The target is a winged helix DNA-binding domain-containing protein from the Terrabacteria group.

Target sequence: MTDHGSDSALFTWKDFSRFVQVAPVARGWLVLWGHYREMGRVRELRGNRTYADLTGVRRRVADSVFELTRDQALVTEALVRFDHTPFPTLSRDPQPTSL

Starting nanobody, numbered sequentially along the chain: QVQLVESGGGLVQAGGSLRLSCAASGRTSSIAAMGWFRQAPGKEREFVAVVSLSSGSTDYAHSVKGRFTISRDNAKNTVYLQMNSLKPEDTAVYYCAVAEIIVGELYFLYWGQGTQVTVSS

A model of the two together, with the target as the first chain:
Amino acid sequence: MTDHGSDSALFTWKDFSRFVQVAPVARGWLVLWGHYREMGRVRELRGNRTYADLTGVRRRVADSVFELTRDQALVTEALVRFDHTPFPTLSRDPQPTSL
Amino acid sequence: QVQLVESGGGLVQAGGSLRLSCAASGRTSSIAAMGWFRQAPGKEREFVAVVSLSSGSTDYAHSVKGRFTISRDNAKNTVYLQMNSLKPEDTAVYYCAVAEIIVGELYFLYWGQGTQVTVSS
């Protein structure tokens, strides 16, 4: 059974089948956007992009919501939710890797 | 860059069978799964079947379970869809698709151009 939404995502915006997600990655933040299919069991990806900081992430979230919906009110709603999300500060200390 | 080439579509009578093939080329080292989707006129694209290239595990849409079988060859870059007991409702353009694991989840992100399957009554 496929889980809906990523376990790694710190932010998920959803409207019907549309999604925009934000997850931490090794050197910043990954934004993913697209459509859920098969009643949420399957993820069709429209795009993804990595950003160094949350300013770029916020802009990408807005752009992705607009690309998926063409609805400025939904963009505003998504950004209100984004602005209330408690994103962690990315550590500057070295982390051990398994490589 | 992953390029997908589907083949095997055509016209078949209800109750018949058809076998689709899909070959992946290009940057294939990151492929985690391959699958099939379909789109009938006036409808949204829907999932049909998927196979994991690492484990061989399969999954199917409820509408095709028991009638369709997805399989792969030993090279892991070619998959097949065996379609049995075909119904007019199976008429659609069938797309091969490739998925990658991104932040722990499977996302379908590369698509073929599609092959037409038409099932006449």
């Amino acid at each position: 059974m496929t889980d809906h939404g990523s376990d790694s995502a710190l932010f998920t915006w959803k409207d019907f089948s549309r999604f925009v997600q934000v997850a931490p990655v090794a050197r910043g933040w990954l934004v993913l956007w697209g459509h859920y299919r098969e009643m949420g069991r399957v993820r069709e990806l429209r795009g993804n992009r990595t950003y160094a900081d949350l300013t770029g992430v916020r802009r990408r979230v807005a752009d992705s919501v607009f690309e998926l919906t063409r609805d400025q009110a939904l963009v505003t709603e998504a950004l209100v939710r984004f602005d209330h999300t408690p994103f962690p500060t990315l550590s500057r200390d070295p982390q051990p890797t398994s490589l | 860059q992953v390029q997908l080439v589907e083949s095997g579509g055509g016209l078949v009578q209800a109750g018949g069978s058809l076998r689709l093939s899909c070959a992946a080329s290009g940057r294939t080292s990151s492929i985690a799964a391959m699958g099939w989707f379909r789109q009938a006129p006036g409808k949204e694209r829907e999932f049909v079947a998927v196979v994991s290239l690492s484990s061989g595990s399969t999954d199917y849409a409820h509408s095709v379970k028991g009638r369709f079988t997805i399989s792969r060859d030993n090279a892991k870059n070619t998959v097949y869809l065996q379609m049995n007991s075909l119904k007019p409702e199976d008429t659609a353009v069938y797309y091969c698709a490739v998925a990658e694991i991104i932040v722990g989840e499977l996302y379908f992100l590369y698509w073929g151009q599609g092959t037409q399957v038409t099932v006449s009554s």

All structures here are computer models, and the effects on binding are predicted from their interfaces rather than measured.

## Leu106Met

The binder's Leu106, in CDR3, only grazes the target's Arg43. The predicted verdict on Leu106Met is beneficial, and the variant becomes the template, the best design so far and the basis for further mutations. Methionine makes the same marginal contact, so the contacts do not explain the gain.

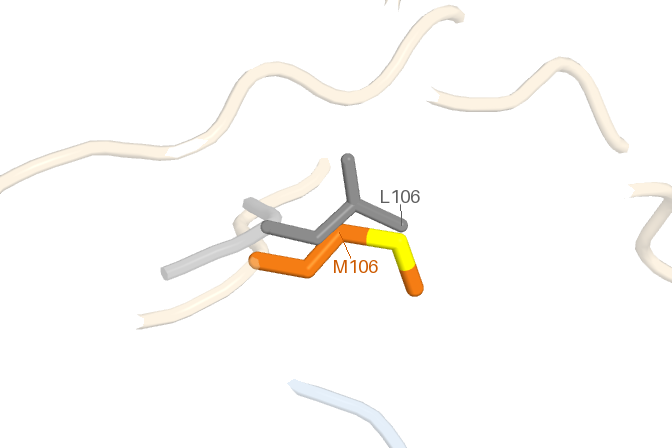
Leu106Met, with the old side chain gray and the new one orange; target residues, blue in other close-ups, are too distant to appear. Here and below, any dashes link polar atoms that lie close in one sampled model; some don't hold up in repeat predictions, and the text doesn't count them.

## Glu105Asp and Tyr107Phe

In CDR3, Glu105 lies against target Ser6 and forms a salt bridge with Arg43. Tyr107 nestles among target Phe19, Leu32, Arg43 and Leu45 and hydrogen-bonds to Gln21. According to the prediction, Glu105Asp with Tyr107Phe holds the target less well, so the template stands. Aspartate keeps the salt bridge and hydrogen-bonds to Ser6, while phenylalanine keeps the ring contacts but loses the bond to Gln21. Either the shorter acid or the missing hydroxyl could be responsible.

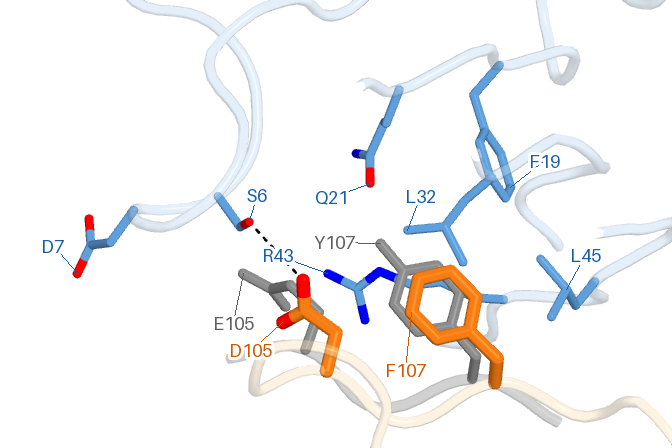
Glu105Asp and Tyr107Phe with target Ser6, Phe19, Gln21, Leu32, Arg43 and Leu45.

## Ile102Val and Tyr107Asn

Ile102 of CDR3 rests on target Leu32, which the Tyr107 ring also touches. The binder with Ile102Val and Tyr107Asn is a far weaker predicted hit and is discarded. No reliable complex emerges. Both mutations remove nonpolar surface from the same hydrophobic patch, a plausible cause, though their effects cannot be separated.

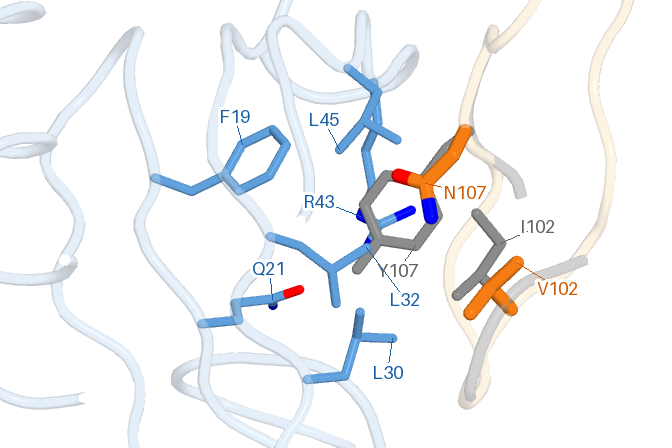
Ile102Val and Tyr107Asn overlaid on the template's pose, near target Phe19, Gln21, Leu32 and Leu45.

## Ile102Leu and Glu105Gln

Ile102 contacts target Leu32, and Glu105 pairs with target Arg43. The computed verdict on Ile102Leu with Glu105Gln is favorable, and both mutations enter the template. Leucine still meets Leu32. Glutamine stays against Arg43, trading the salt bridge for a hydrogen bond, but loses the Ser6 contact. A neutral partner apparently suffices for this arginine, although neither mutation can be credited individually.

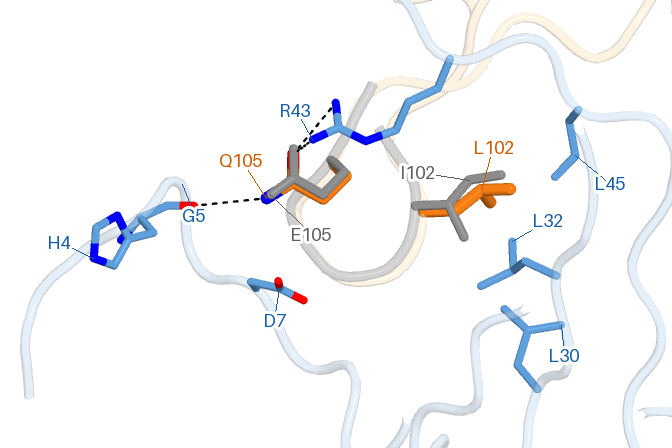
Ile102Leu and Glu105Gln with target Asp7, Leu30, Leu32, Arg43 and Leu45.

## Leu102Ile

Leu102Ile reverts the residue lying on target Leu32. The prediction leaves the binder about as good at holding the target, and the template keeps leucine. Isoleucine makes the same contact, suggesting that either branching pattern suits this nonpolar surface.

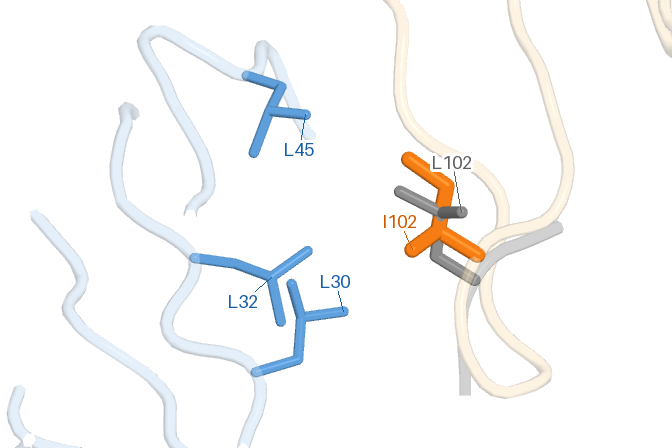
Leu102Ile with target Leu30, Leu32 and Leu45.

## Gly104Thr and Phe108Thr

Within CDR3, Gly104 has no persistent target contact, whereas Phe108 leans on target Val42 and forms backbone-to-backbone hydrogen bonds with Arg43 and Leu45. With Gly104Thr and Phe108Thr, the binder is a much weaker modelled hit and is dropped. Its placement on the target is uncertain. Threonine may restrict a turn that needs glycine's flexibility, cover Val42 poorly, or both.

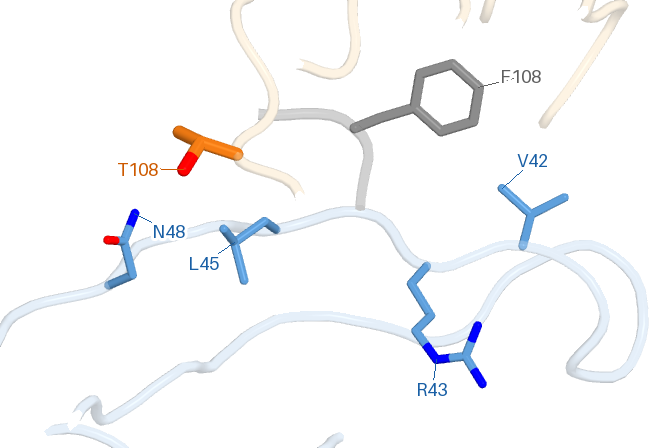
Phe108Thr overlaid on the template's pose, near target Val42, Arg43 and Leu45.

## Val103Tyr

Val103 of CDR3 sits against target Ala23. Val103Tyr is predicted to be strongly detrimental and is not retained. Tyrosine touches target Ser8, Ala23 and Pro24 and hydrogen-bonds to the Ser8 backbone. These added contacts do not explain the loss; the large ring may displace the loop from a site better suited to a compact residue.

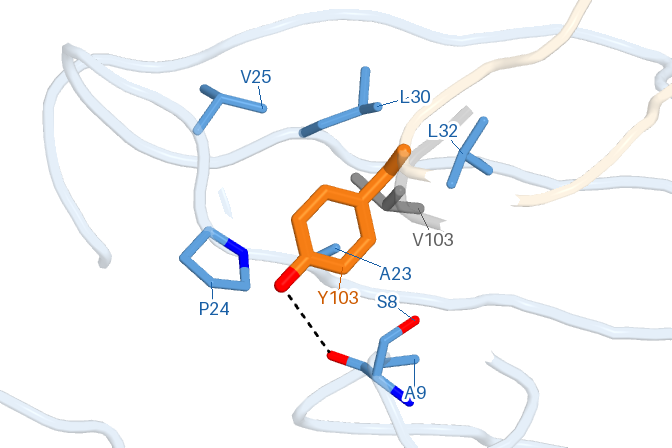
Val103Tyr with target Ser8, Ala23, Pro24 and Val25.

## Gly104Val and Tyr107Phe

Gly104 makes no lasting contact, while Tyr107 occupies the target's hydrophobic patch and bonds to Gln21. According to the prediction, Gly104Val with Tyr107Phe makes the binder far worse at holding the target, so neither is kept. The complex cannot be modelled with confidence. Valine, like threonine, branches close to the backbone and may distort the loop, but the accompanying mutation clouds the attribution.

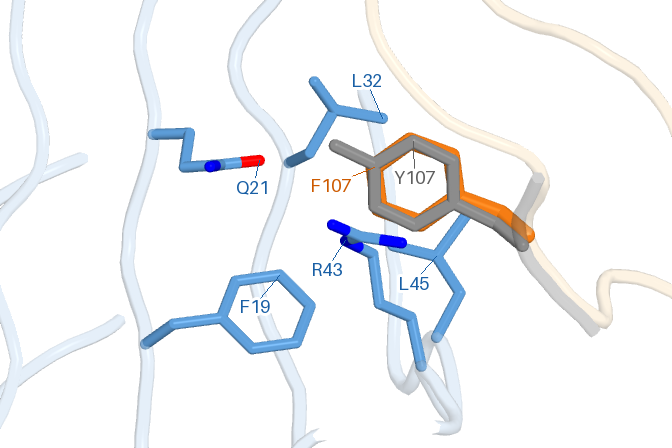
Tyr107Phe overlaid on the template's pose, near target Phe19, Gln21, Leu32 and Leu45.

## Met106Glu and Tyr107Leu

Met106 just brushes target Arg43, while Tyr107 spans target Phe19, Leu32, Arg43 and Leu45. The binder carrying Met106Glu and Tyr107Leu is a far poorer predicted hit, leaving the template unchanged. It has no dependable binding geometry. Leucine is hydrophobic but may be a poor substitute for a broad, flat ring; the new charge at 106 could also contribute.

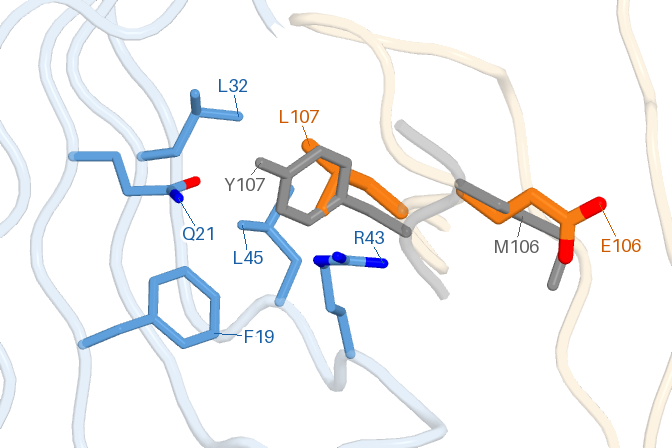
Met106Glu and Tyr107Leu overlaid on the template's pose, near target Phe19, Leu32, Arg43 and Leu45.

## Val50Tyr

Val50, in CDR2, makes no consistent contact with the target. The predicted verdict on Val50Tyr is beneficial, and tyrosine joins the template. It lightly touches target Val42, which the binder's Phe37, Phe47 and Phe108 already contact. The ring may extend this aromatic cluster, though so faint a contact is an incomplete explanation.

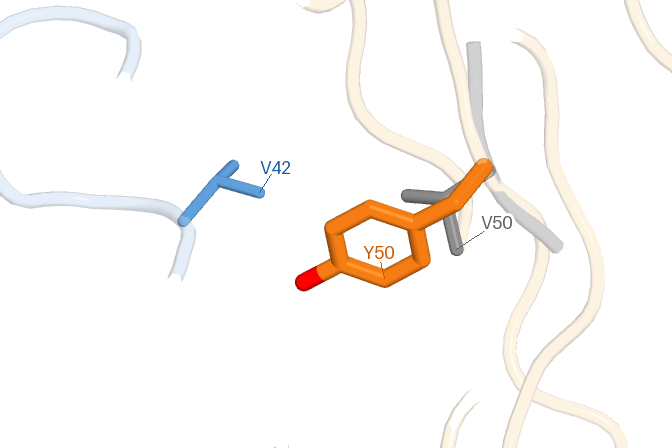
Val50Tyr with target Val42.

## Asp59Glu

Asp59 of CDR2 forms a salt bridge with target Arg41. By the prediction, Asp59Glu holds the target neither better nor worse, and aspartate stays. Glutamate preserves the bridge, probably because the flexible arginine accommodates either length of acid.

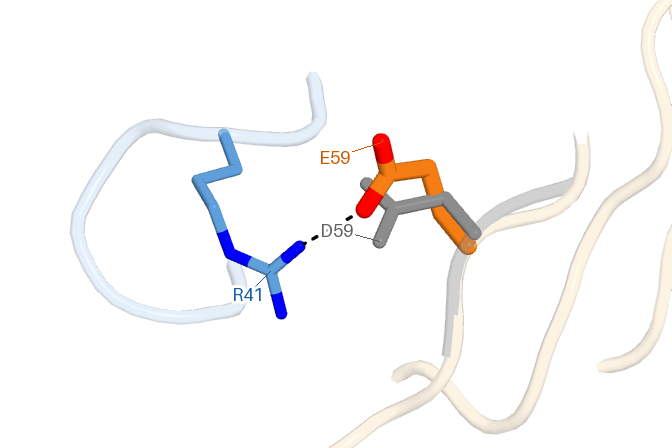
Asp59Glu with target Arg41.

## Phe108Met and Leu109Phe

Phe108 covers target Val42 and pairs through its backbone with the adjoining target strand, and its CDR3 neighbor Leu109 rests on target Leu45. The binder with Phe108Met and Leu109Phe is a much weaker computed hit and is set aside. No trustworthy arrangement is found. Both positions remain nonpolar, so shape probably matters along this strand, though either mutation could be the cause.

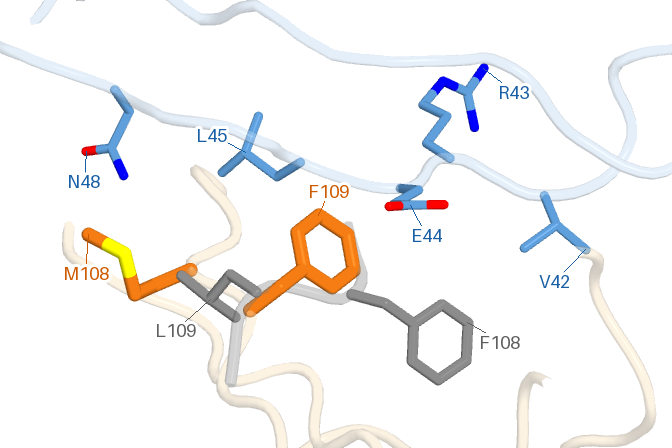
Phe108Met and Leu109Phe overlaid on the template's pose, near target Val42, Arg43, Glu44 and Leu45.

## Tyr107Glu

Tyr107 lies among target Phe19, Leu32, Leu45 and Arg43, with its hydroxyl at Gln21. Tyr107Glu is predicted to be severely detrimental and is rejected. The model offers no credible complex. Although Arg43 is nearby, replacing the ring with a carboxylate probably sacrifices packing and forces a charge against hydrophobic residues.

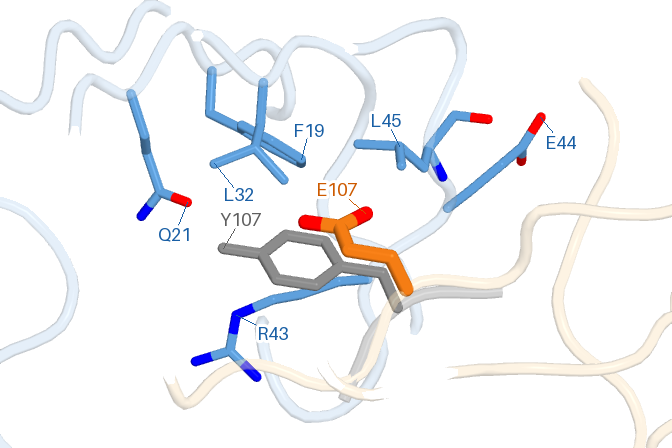
Tyr107Glu overlaid on the template's pose, near target Phe19, Gln21, Leu32, Arg43 and Leu45.

## Tyr107Phe

Tyr107Phe alone removes the hydroxyl that bonds to target Gln21. According to the prediction, the binder holds the target about equally well, and the template retains tyrosine. Phenylalanine keeps all the ring contacts, while the binder's Gln105 gains a hydrogen bond to Gln21 and Met106 gains a backbone hydrogen bond to target Arg43.

The ring thus seems more important than the hydroxyl. This casts suspicion on Gly104Val and Glu105Asp in the earlier pairings, although those templates differed and the Glu105Asp variant had no Gln105 to compensate.

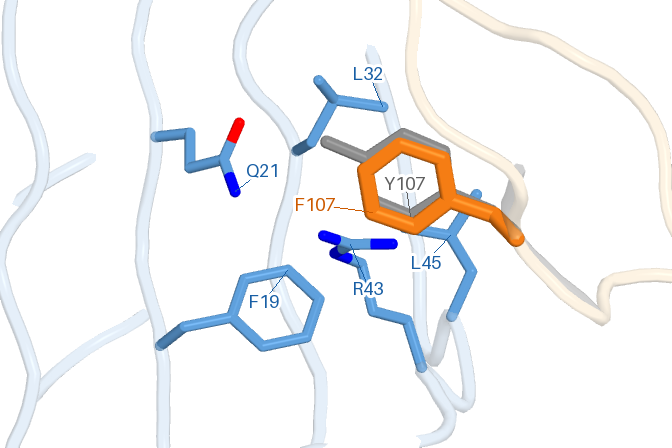
Tyr107Phe with target Phe19, Gln21, Leu32, Arg43 and Leu45.

## Gln105Glu

Gln105 lies along target Arg43 and hydrogen-bonds to it. The binder with Gln105Glu is a comparable predicted hit, so glutamine remains. Glutamate restores the salt bridge without evident benefit, suggesting that reach and polarity matter more than charge. Since reverting either 102 or 105 changes little, their earlier joint gain cannot be assigned to one alone.

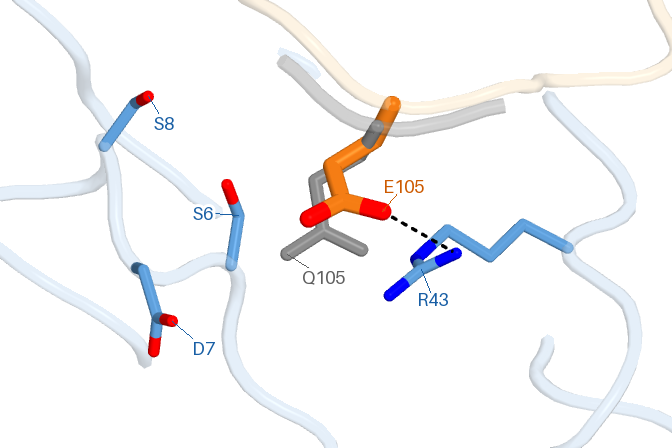
Gln105Glu with target Ser6, Asp7, Ser8 and Arg43.

## Leu102Pro

Leu102 supplies a nonpolar contact with target Leu32. The computed verdict on Leu102Pro is strongly unfavorable, and leucine is kept. The binder can no longer be placed reliably. Proline shortens the side chain, removes a backbone hydrogen-bond donor and restricts rotation, any of which could disrupt CDR3.

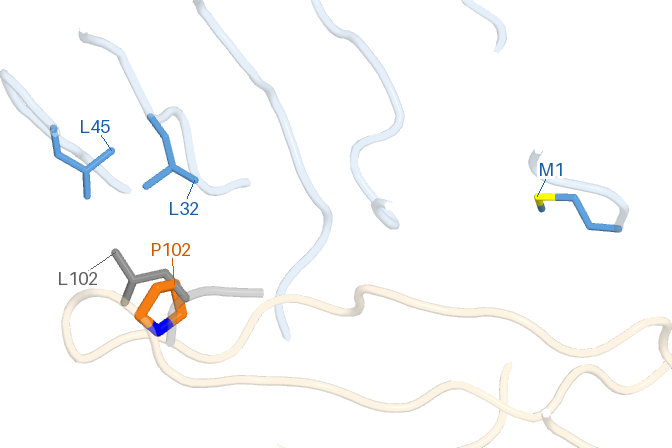
Leu102Pro with target Met1, Leu32 and Leu45.

## What the target wants from a binder

The best design carries Val50Tyr, Ile102Leu, Glu105Gln and Leu106Met. It is predicted to be far better than the starting nanobody, with a confidently modelled interface.

Final sequence: QVQLVESGGGLVQAGGSLRLSCAASGRTSSIAAMGWFRQAPGKEREFVAYVSLSSGSTDYAHSVKGRFTISRDNAKNTVYLQMNSLKPEDTAVYYCAVAEILVGQMYFLYWGQGTQVTVSS

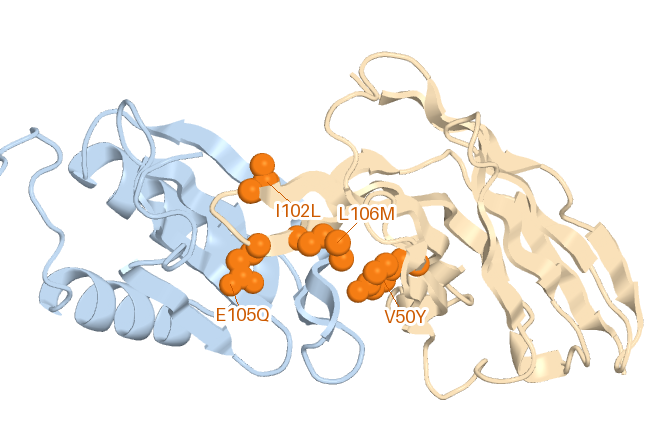
The final complex, with the target pale blue, the binder pale orange and side chains that differ from the start as orange spheres.

The predictions favor a CDR3 fitted closely to the target's strands. Binder position 107 needs an aromatic ring, tyrosine or phenylalanine, against target Phe19, Leu32, Arg43 and Leu45. Leucine or isoleucine suits 102, beside target Leu32, and compact valine suits 103, beside target Ala23. Gly104, Phe108 and Leu109 are best preserved, along with the backbone pairing at 108, although they are only ever mutated in pairs. Glutamine or glutamate serves at 105 against target Arg43, and either acid at 59 against target Arg41. Methionine at 106 and tyrosine at 50 are favored despite their light contacts.

The framework, untested here, also contributes: Phe37 and Phe47 meet target Val42, while binder Glu44 and Arg45 form salt bridges with target Arg37 and Glu44, respectively. The predictions argue against proline at 102, a bulky ring at 103 and an acid at 107 and, less directly, against branched residues at 104 or losing the ring at 108.